The target is a MobA-like NTP transferase domain-containing protein from Rhodobacterales.

Target sequence: MRLLAGICAAGNSSRMGFDKLSTPPSLHAPDTLLRRAITAAKGHDILVALPPDTHPYFASRRAILRPSDAFICVEQADEGLSATLKSLAQAAISGGYDGFITMLADLPFVTAAHLETLVVLFETFEGTQIVRAMSQSGRDGHPVIFPASVLPEFETLTGDHGAQDLIAKYGAKRVEMPSEAATWDMDTVEDWRQM

Starting nanobody, numbered sequentially along its chain: EVQLVESGGGLVQPGGSLTLSCAASGFTVSTSTMAWYRQAPGKKRELVAGINPSGKTRYMDSVKGRFTISRDNAKNSVYLQMNSLRAEDTAVYYCATVKPISEDNPDSLRLLWGQGTLVTVSS

Folding the sequences together gives this model.
């Protein structure tokens, strides 16, 4: 089963005053959030969604990528997460993938082990069920794996809601993770200091 | 009550082989997704291998071609054959399964773990 891991890194980082995805959280932890997200998807084909090359954070995010890291620029990224997901889903369709993994670049505690647990279950359901991470507290989070059969409907997505309407329409197998990693984003300066 | 009991860990030299066993009780292995995870000192727990009810297997890249997951339905057991062992394979190995959290919420799933068995690869 071939899966495409889409890294959603086209957002604005507007609350921080600097780019959280391309700035190391400390001098002693040099990995950026973007690099962590790419590492968590290791073992799959990876496509990083970046903002347009005119965006102020494009250059710094692009610099995090190695020559082997594939990326696309999402020209409508300022319309919200839906535009990013549409572009990544279209790449998964065009590449003939059996499933599409959505990964948010601002969730630093999601690991390859979390992702591979979801992949094992996605394959257990023969790629016919949406499978998503759920935090230990019961909140729905990321990653999410979509069957290829759902991907054409990504064209209906709007705004910053991501794929929530499609997940509600089809239902999902929700997989409990042992921590809050599936929902713990870096959203404030205080979150940043705690890394 | 679901129980998973791992055994077969031990000390082995690089290049050696070891077979881990997982005896399951309280559920049927052949109709369940089963997996082996490992945790090296100071590291996060990671998937090593999985087997689904249809018998399809999946392996982490670092163990492909060296490790084999299998099951014995008559003994309600899962195995991990580990060949060509390396120092970086040193870890506590855990057998795991996935079950609904409750009958009222069958789409919410939880990983259940055994106690683990230690594998040490050193010269």
């Amino acid at each position: 089963m071939r899966l495409l891991a889409g890294i959603c890194a086209a957002g604005n980082s507007s609350r921080m005053g600097f780019d959280k995805l391309s700035t190391p959280p400390s001098l002693h932890a040099p990995d950026t959030l973007l690099r962590r997200a790419i590492t968590a998807a290791k073992g799959h084909d990876i496509l990083v969604a970046l903002p347009p090359d005119t965006h102020p954070y494009f250059a710094s995010r692009r610099a995090i990528l190695r020559p082997s890291d594939a990326f696309i620029c999402v020209e409508q990224a300022d319309e919200g997460l839906s535009a990013t997901l549409k572009s990544l889903a279209q790449a998964a369709i065009s590449g003939g993938y059996d499933g599409f993994i959505t990964m948010l670049a601002d969730l630093p505690f999601v690991t390859a082990a979390h992702l591979e647990t979801l992949v094992v279950l996605f394959e257990t359901f023969e790629g016919t069920q949406i499978v998503r991470a759920m935090s230990q507290s019961g909140r729905d989070g990321h990653p999410v794996i979509f069957p290829a059969s759902v991907l054409p409907e990504f064209e209906t997505l709007t705004g910053d809601h991501g794929a929530q309407d499609l997940i509600a329409k089809y239902g999902a197998k929700r997989v409990e993770m042992p921590s809050e990693a599936a929902t713990w984003d870096m959203d404030t300066v205080e979150d940043w200091r705690q890394m | 009550e679901v129980q998973l009991v791992e055994s077969g860990g031990g000390l082995v030299q690089p290049g050696g082989s070891l077979t881990l066993s997982c005896a399951a009780s309280g559920f049927t292995v052949s109709t369940s997704t089963m997996a082996w995870y490992r945790q090296a000192p100071g590291k996060k727990r990671e998937l090593v291998a999985g087997i689904n009810p249809s018998g399809k297997t999946r392996y982490m890249d670092s163990v492909k071609g060296r490790f084999t997951i299998s099951r014995d339905n008559a003994k309600n057991s899962v195995y991990l054959q580990m060949n060509s062992l390396r120092a970086e394979d040193t870890a506590v190995y855990y057998c795991a399964t996935v079950k609904p959290i409750s009958e009222d919420n069958p789409d919410s799933l939880r990983l259940l773990w055994g106690q683990g068995t230690l594998v040490t690869v050193s010269s």

Every structure and every effect on binding described here is predicted by computation rather than measured.

The first variant, L109A in CDR3, is expected to reduce affinity sharply relative to the starting design, which remains the baseline. Binder Leu109 rests against target Phe125 and Lys173, while its backbone hydrogen-bonds to the backbone of target Arg174 and Glu176. With alanine, the model finds no reliable binding arrangement. The leucine side chain probably supplies hydrophobic packing that holds the loop against this target strand.

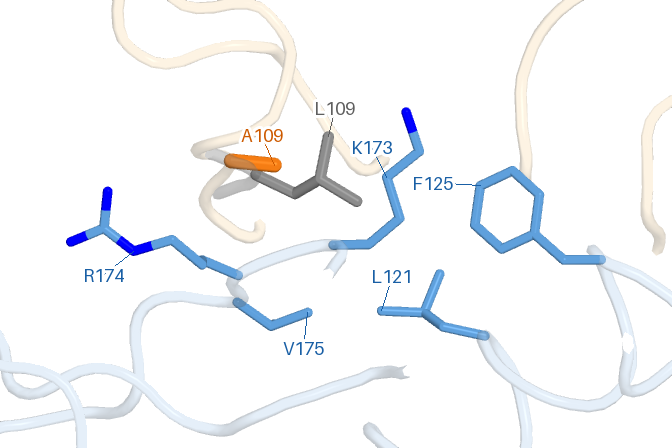
L109A, with the old side chain in gray, the new one in orange, and target residues including Phe125, Lys173 and Arg174 in blue. Dashes in these pictures mark polar contacts in a single prediction; the description keeps to bonds found in a majority of the models.

S108W, one position earlier, makes the nanobody less likely to bind, by the model. Binder Ser108 hydrogen-bonds to target Arg174, whereas the tryptophan variant cannot be placed with confidence. Loss of the hydroxyl, the bulk of the indole, or both may be responsible.

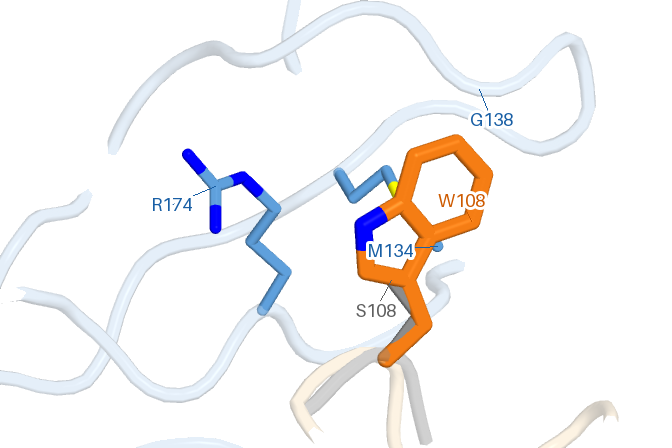
S108W with target Met134, Gly138 and Arg174.

Combining N52S in CDR2 with P106Y in CDR3 is expected to reduce affinity. Binder Asn52 lies against target Thr124, but the shorter serine keeps no lasting contact. Position 106 only grazes target Lys173 with either side chain, although neighboring binder Asp107 loses its packing against that lysine. Either substitution could account for the decline.

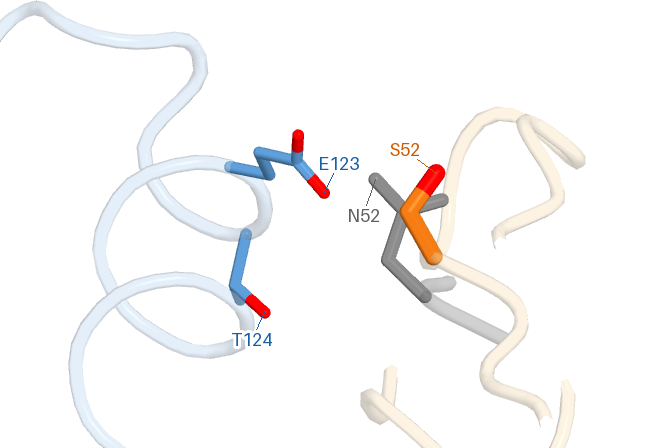
N52S with target Glu123 and Thr124.

With R110K in CDR3, the model rates binding less likely. Binder Arg110 packs against target Glu176 and forms a salt bridge with it, while lysine hardly reaches it. Positive charge alone therefore seems insufficient to maintain this contact.

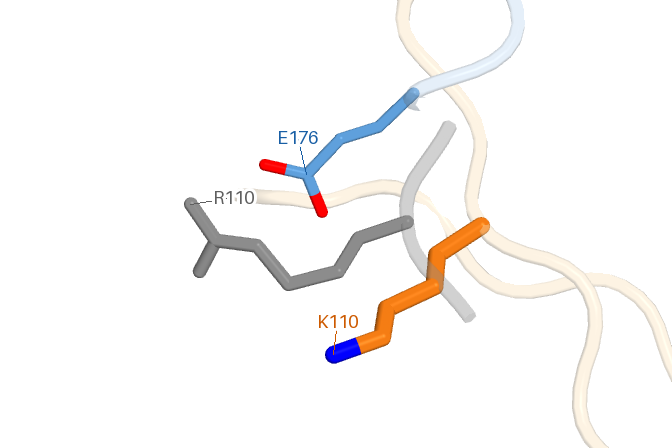
R110K beside target Glu176.

The CDR3 pair N105D and S108D is expected to leave affinity about the same and is not retained. Binder Asp108 replaces the serine's hydrogen bond to target Arg174 with a salt bridge and also meets target Met134, while position 105 loses a marginal contact with the same arginine. The new charge pairing brings no clear net benefit in this combination.

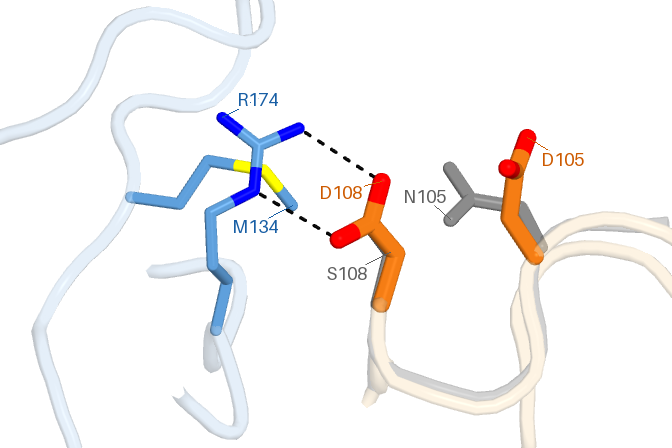
S108D and N105D with target Met134 and Arg174.

R58N in CDR2 is expected to reduce affinity. Binder Arg58 forms salt bridges with target Glu116 and Glu123 and leans on target Val119. Asparagine holds none of these contacts, presumably because it lacks both the length and the charge to engage this acidic helix.

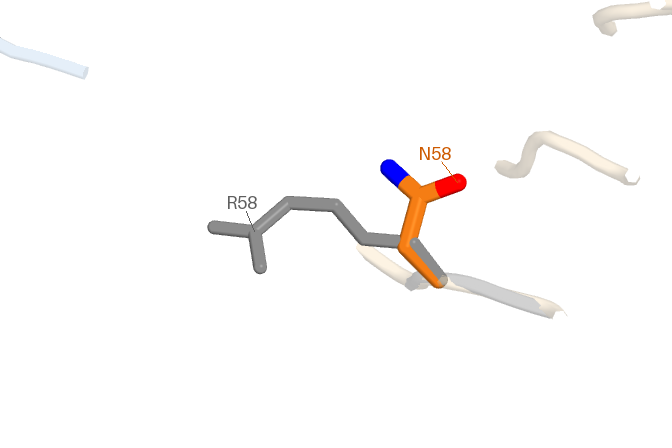
R58N, with the old binder laid onto the new pose and no target residue near enough to be drawn.

A variant carrying N105M and D107W in CDR3 is far less likely to bind, by the model, and yields no dependable complex. In the baseline, binder Asp107 forms a salt bridge with target Lys173 and a backbone hydrogen bond with target Arg174, which binder Asn105 only brushes. Replacing the aspartate is the more plausible cause, though the two effects are not separated.

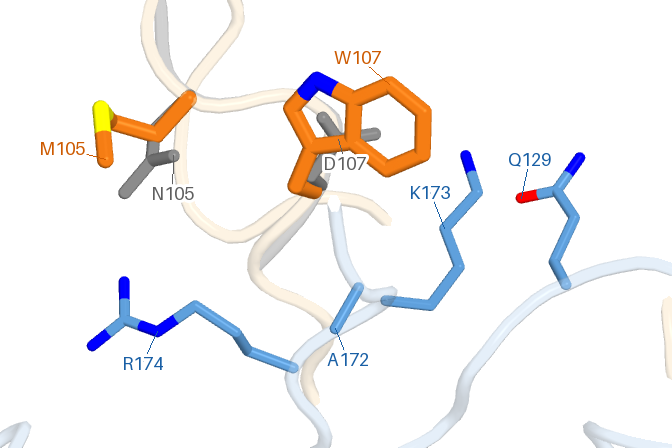
D107W and N105M with target Gln129, Ala172, Lys173 and Arg174.

Together, N52T in CDR2 and R110M in CDR3 are expected to enhance affinity, and both enter the baseline. Binder Thr52 packs against target Glu123 as well as Thr124. Nearby, binder Lys56 gains a salt bridge to target Glu123, and binder Arg58 reaches target Val120. Binder Met110 stays against target Glu176 without the salt bridge, while binder Ile101 loses contact with that glutamate. Closer CDR2 engagement may outweigh these losses, and methionine may preserve packing that lysine could not, but neither substitution can be credited alone.

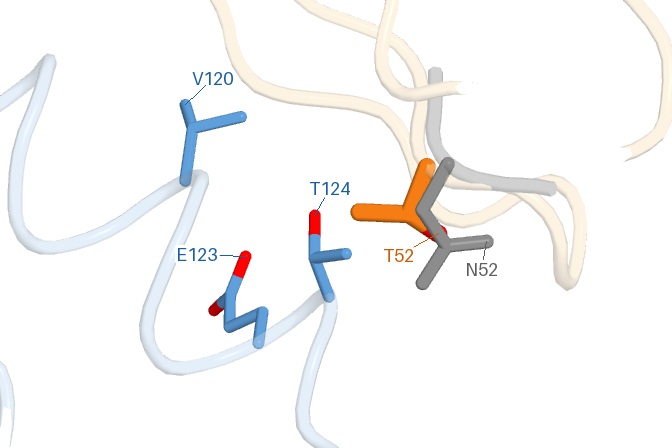
N52T with target Val120, Glu123 and Thr124.

On this baseline, T52L is expected to reduce affinity greatly. Leucine keeps the contact with target Glu123 but gives up target Thr124. Packing is also lost between binder Thr33 and target Leu121, and between binder Lys56 and target Glu123. A larger, wholly nonpolar side chain appears to fit poorly against this polar part of the helix.

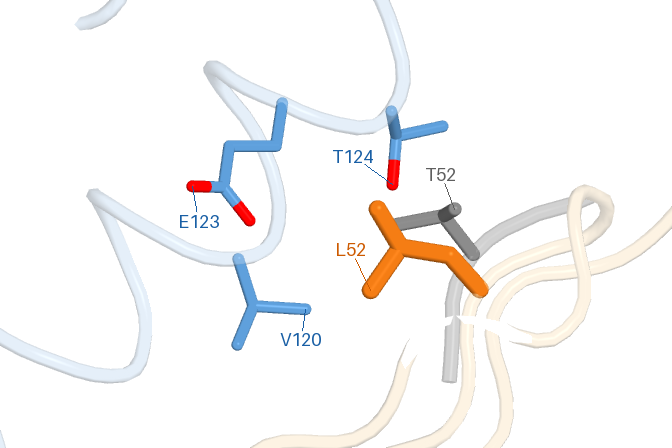
T52L with target Val120, Glu123 and Thr124.

R58N combined with L109R leaves the nanobody much less likely to bind, by the model, with no convincing placement on the target. The pair removes both the arginine that bridges target Glu116 and Glu123 and the leucine that covers target Phe125. R58N was already unfavorable alone, and a charge at the hydrophobic contact probably adds to the cost.

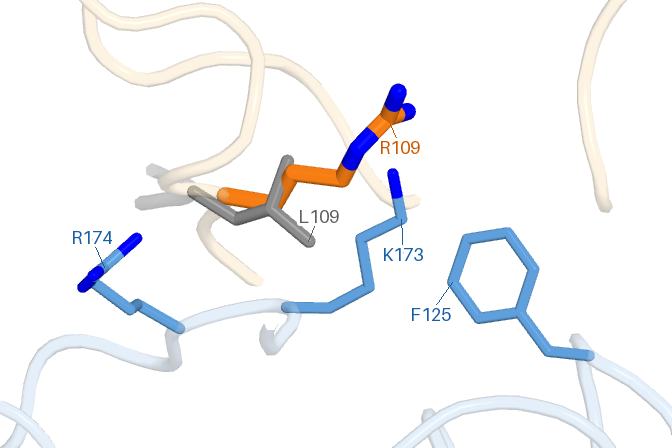
L109R with target Phe125, Lys173 and Arg174.

The CDR3 substitutions L109I and L111Y are expected to reduce affinity steeply. Beforehand, binder Leu109 sits against target Phe125 and binder Leu111 only skims target Thr117; afterwards, the binding arrangement is uncertain. Isoleucine's branching near the backbone might disturb pairing with the target strand, or tyrosine might crowd the helix.

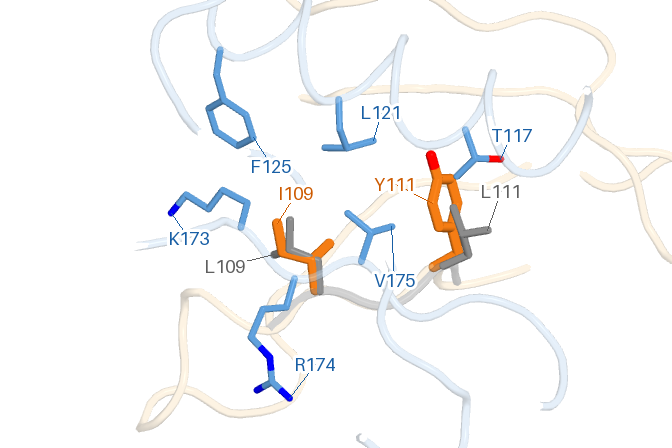
L109I and L111Y with target residues including Thr117, Leu121 and Phe125.

T33R in CDR1 makes binding more likely, by the model, and is carried forward. Binder Thr33 contacts target Leu121 and hydrogen-bonds to target Thr124. Arginine instead lies along target Thr124 and Phe125, hydrogen-bonds to the backbone of that threonine, and forms a salt bridge with target Glu126. Its reach and charge appear well suited to the acidic loop just beyond the helix.

The nanobody also shifts on the target. Its framework residue Tyr37 trades a hydrogen bond to target Thr117 for one to Glu123 and gains packing against target Val120. Binder Leu47 moves from target Glu116 to Glu123, against which binder Thr52 no longer packs.

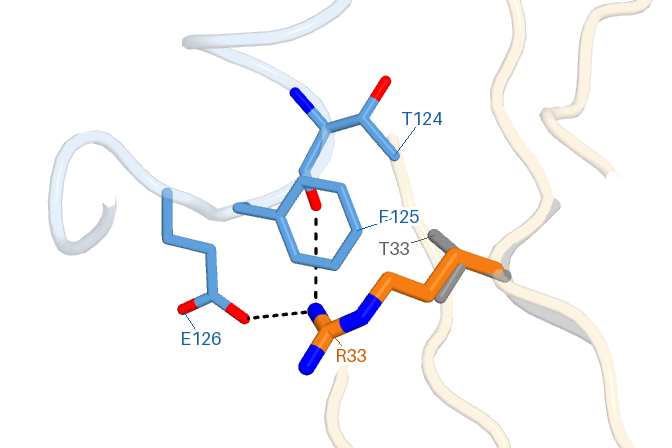
T33R, with the old binder laid onto the new pose, beside target Thr124, Phe125 and Glu126.

L111S in CDR3 is expected to reduce affinity substantially. In the shifted arrangement, binder Leu111 nestles against target Thr117 and Val120, whereas serine makes no persistent contact. A small polar side chain probably leaves this partly hydrophobic helix surface uncovered.

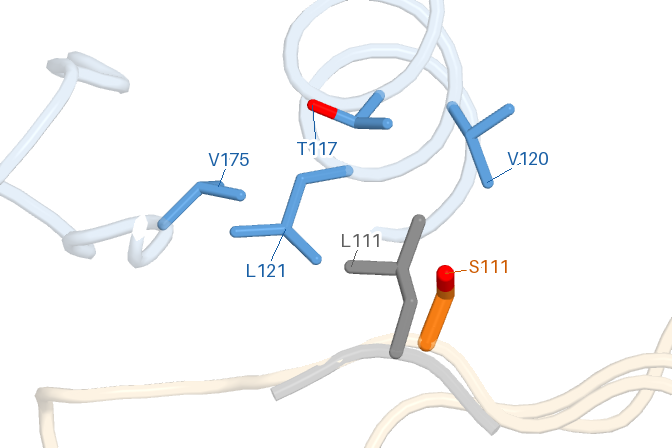
L111S with target Thr117, Val120, Leu121 and Val175.

Pairing T52N with S108D is expected to enhance affinity, and this variant becomes the baseline. Binder Thr52 has only a glancing contact with target Glu126, but the restored asparagine hydrogen-bonds to it. Binder Asp108 keeps the serine's packing against target Met134 and turns the hydrogen bond to target Arg174 into a salt bridge. Either could contribute. Because S108D gave no net gain alongside N105D earlier, any benefit it has may depend on context.

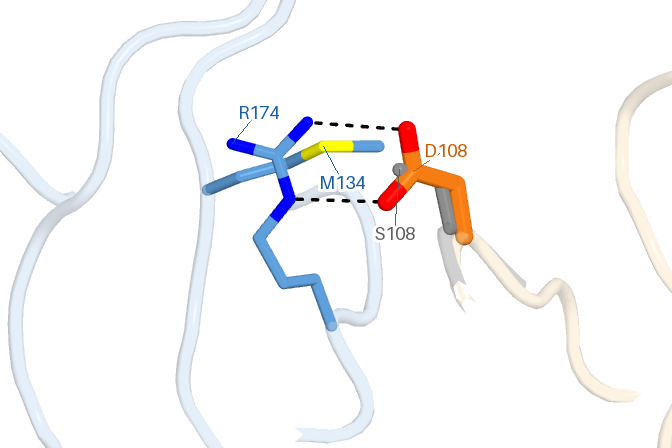
S108D with target Met134 and Arg174.

With R33T and the CDR2 substitution K56R, the nanobody is far less likely to bind, by the model. Binder Thr33 hydrogen-bonds to target Thr124 but lacks the arginine's contacts with target Phe125 and Glu126. Binder Arg56 meets target Glu123, whereas the lysine only grazed target Glu126. The nanobody slides back, returning its Tyr37 to target Thr117 and its Leu47 to target Glu116. This reversal suggests that binder Arg33 sustains the shifted arrangement, although K56R may share responsibility for the decline.

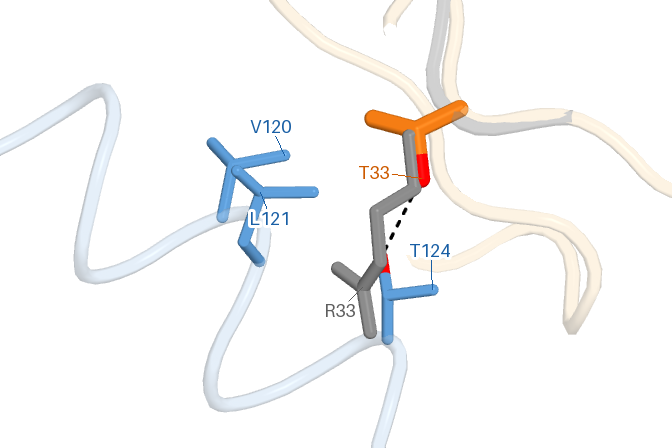
R33T, with the old binder laid onto the new pose, beside target Val120, Leu121 and Thr124.

V98Q in CDR3 is expected to reduce affinity severely. Binder Val98 fits against target Thr124 and Phe125, and with glutamine the model settles on no trustworthy complex. A longer, polar side chain is probably hard to accommodate beside the aromatic ring.

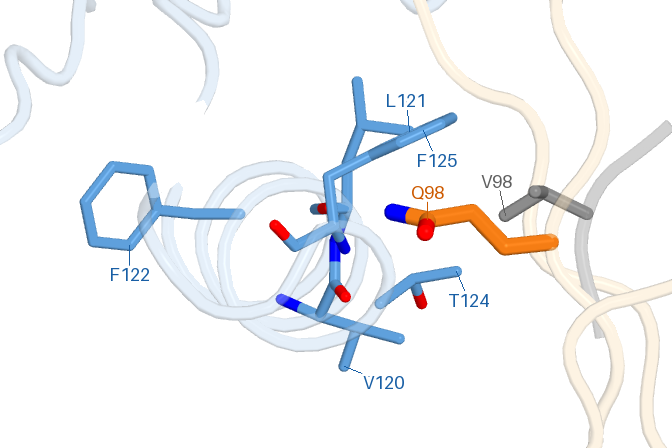
V98Q, with the variant laid onto the earlier design's pose, near target residues including Leu121, Thr124 and Phe125.

The best design overall carries T33R, S108D and R110M, with binder position 52 back at its original asparagine. By the model, it forms a confidently placed interface and is far more likely to bind than the starting nanobody.

Its sequence is: EVQLVESGGGLVQPGGSLTLSCAASGFTVSTSRMAWYRQAPGKKRELVAGINPSGKTRYMDSVKGRFTISRDNAKNSVYLQMNSLRAEDTAVYYCATVKPISEDNPDDLMLLWGQGTLVTVSS

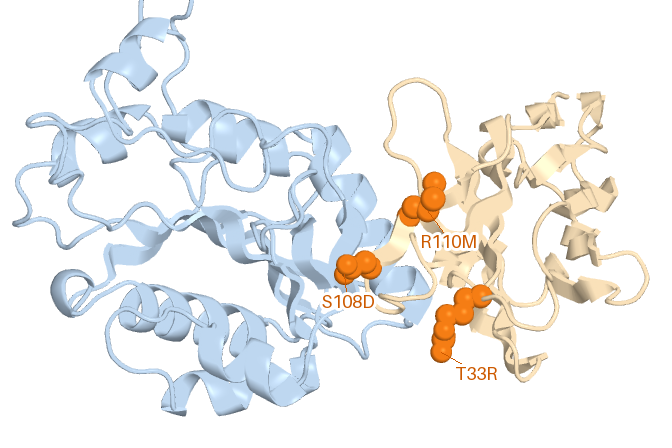
The whole final complex, with the target in pale blue, the binder in pale orange, and side chains that differ from the start as orange spheres.

The predictions favor a binder that covers the target's helix around Val120, Leu121 and Phe125 with aliphatic side chains: valine at binder position 98 and leucines at 109 and 111, supported by framework Tyr37 and Trp113. Beside this patch, they favor a CDR3 backbone paired with the target strand at Arg174, with binder Asp107 facing target Lys173 and aspartate or serine at 108 facing the arginine. Methionine is acceptable at binder position 110, so a salt bridge there appears dispensable.

Near the target's acidic Glu123 and Glu126, the predictions favor arginine at binder position 33 and a compact polar residue at 52, threonine or asparagine depending on the arrangement. They also favor keeping binder Arg58, although it was tested only before the shift. They disfavor shrinking the hydrophobic anchors or making them polar, along with leucine at 52, lysine at 110, and tryptophan in the CDR3 segment that runs along the target strand.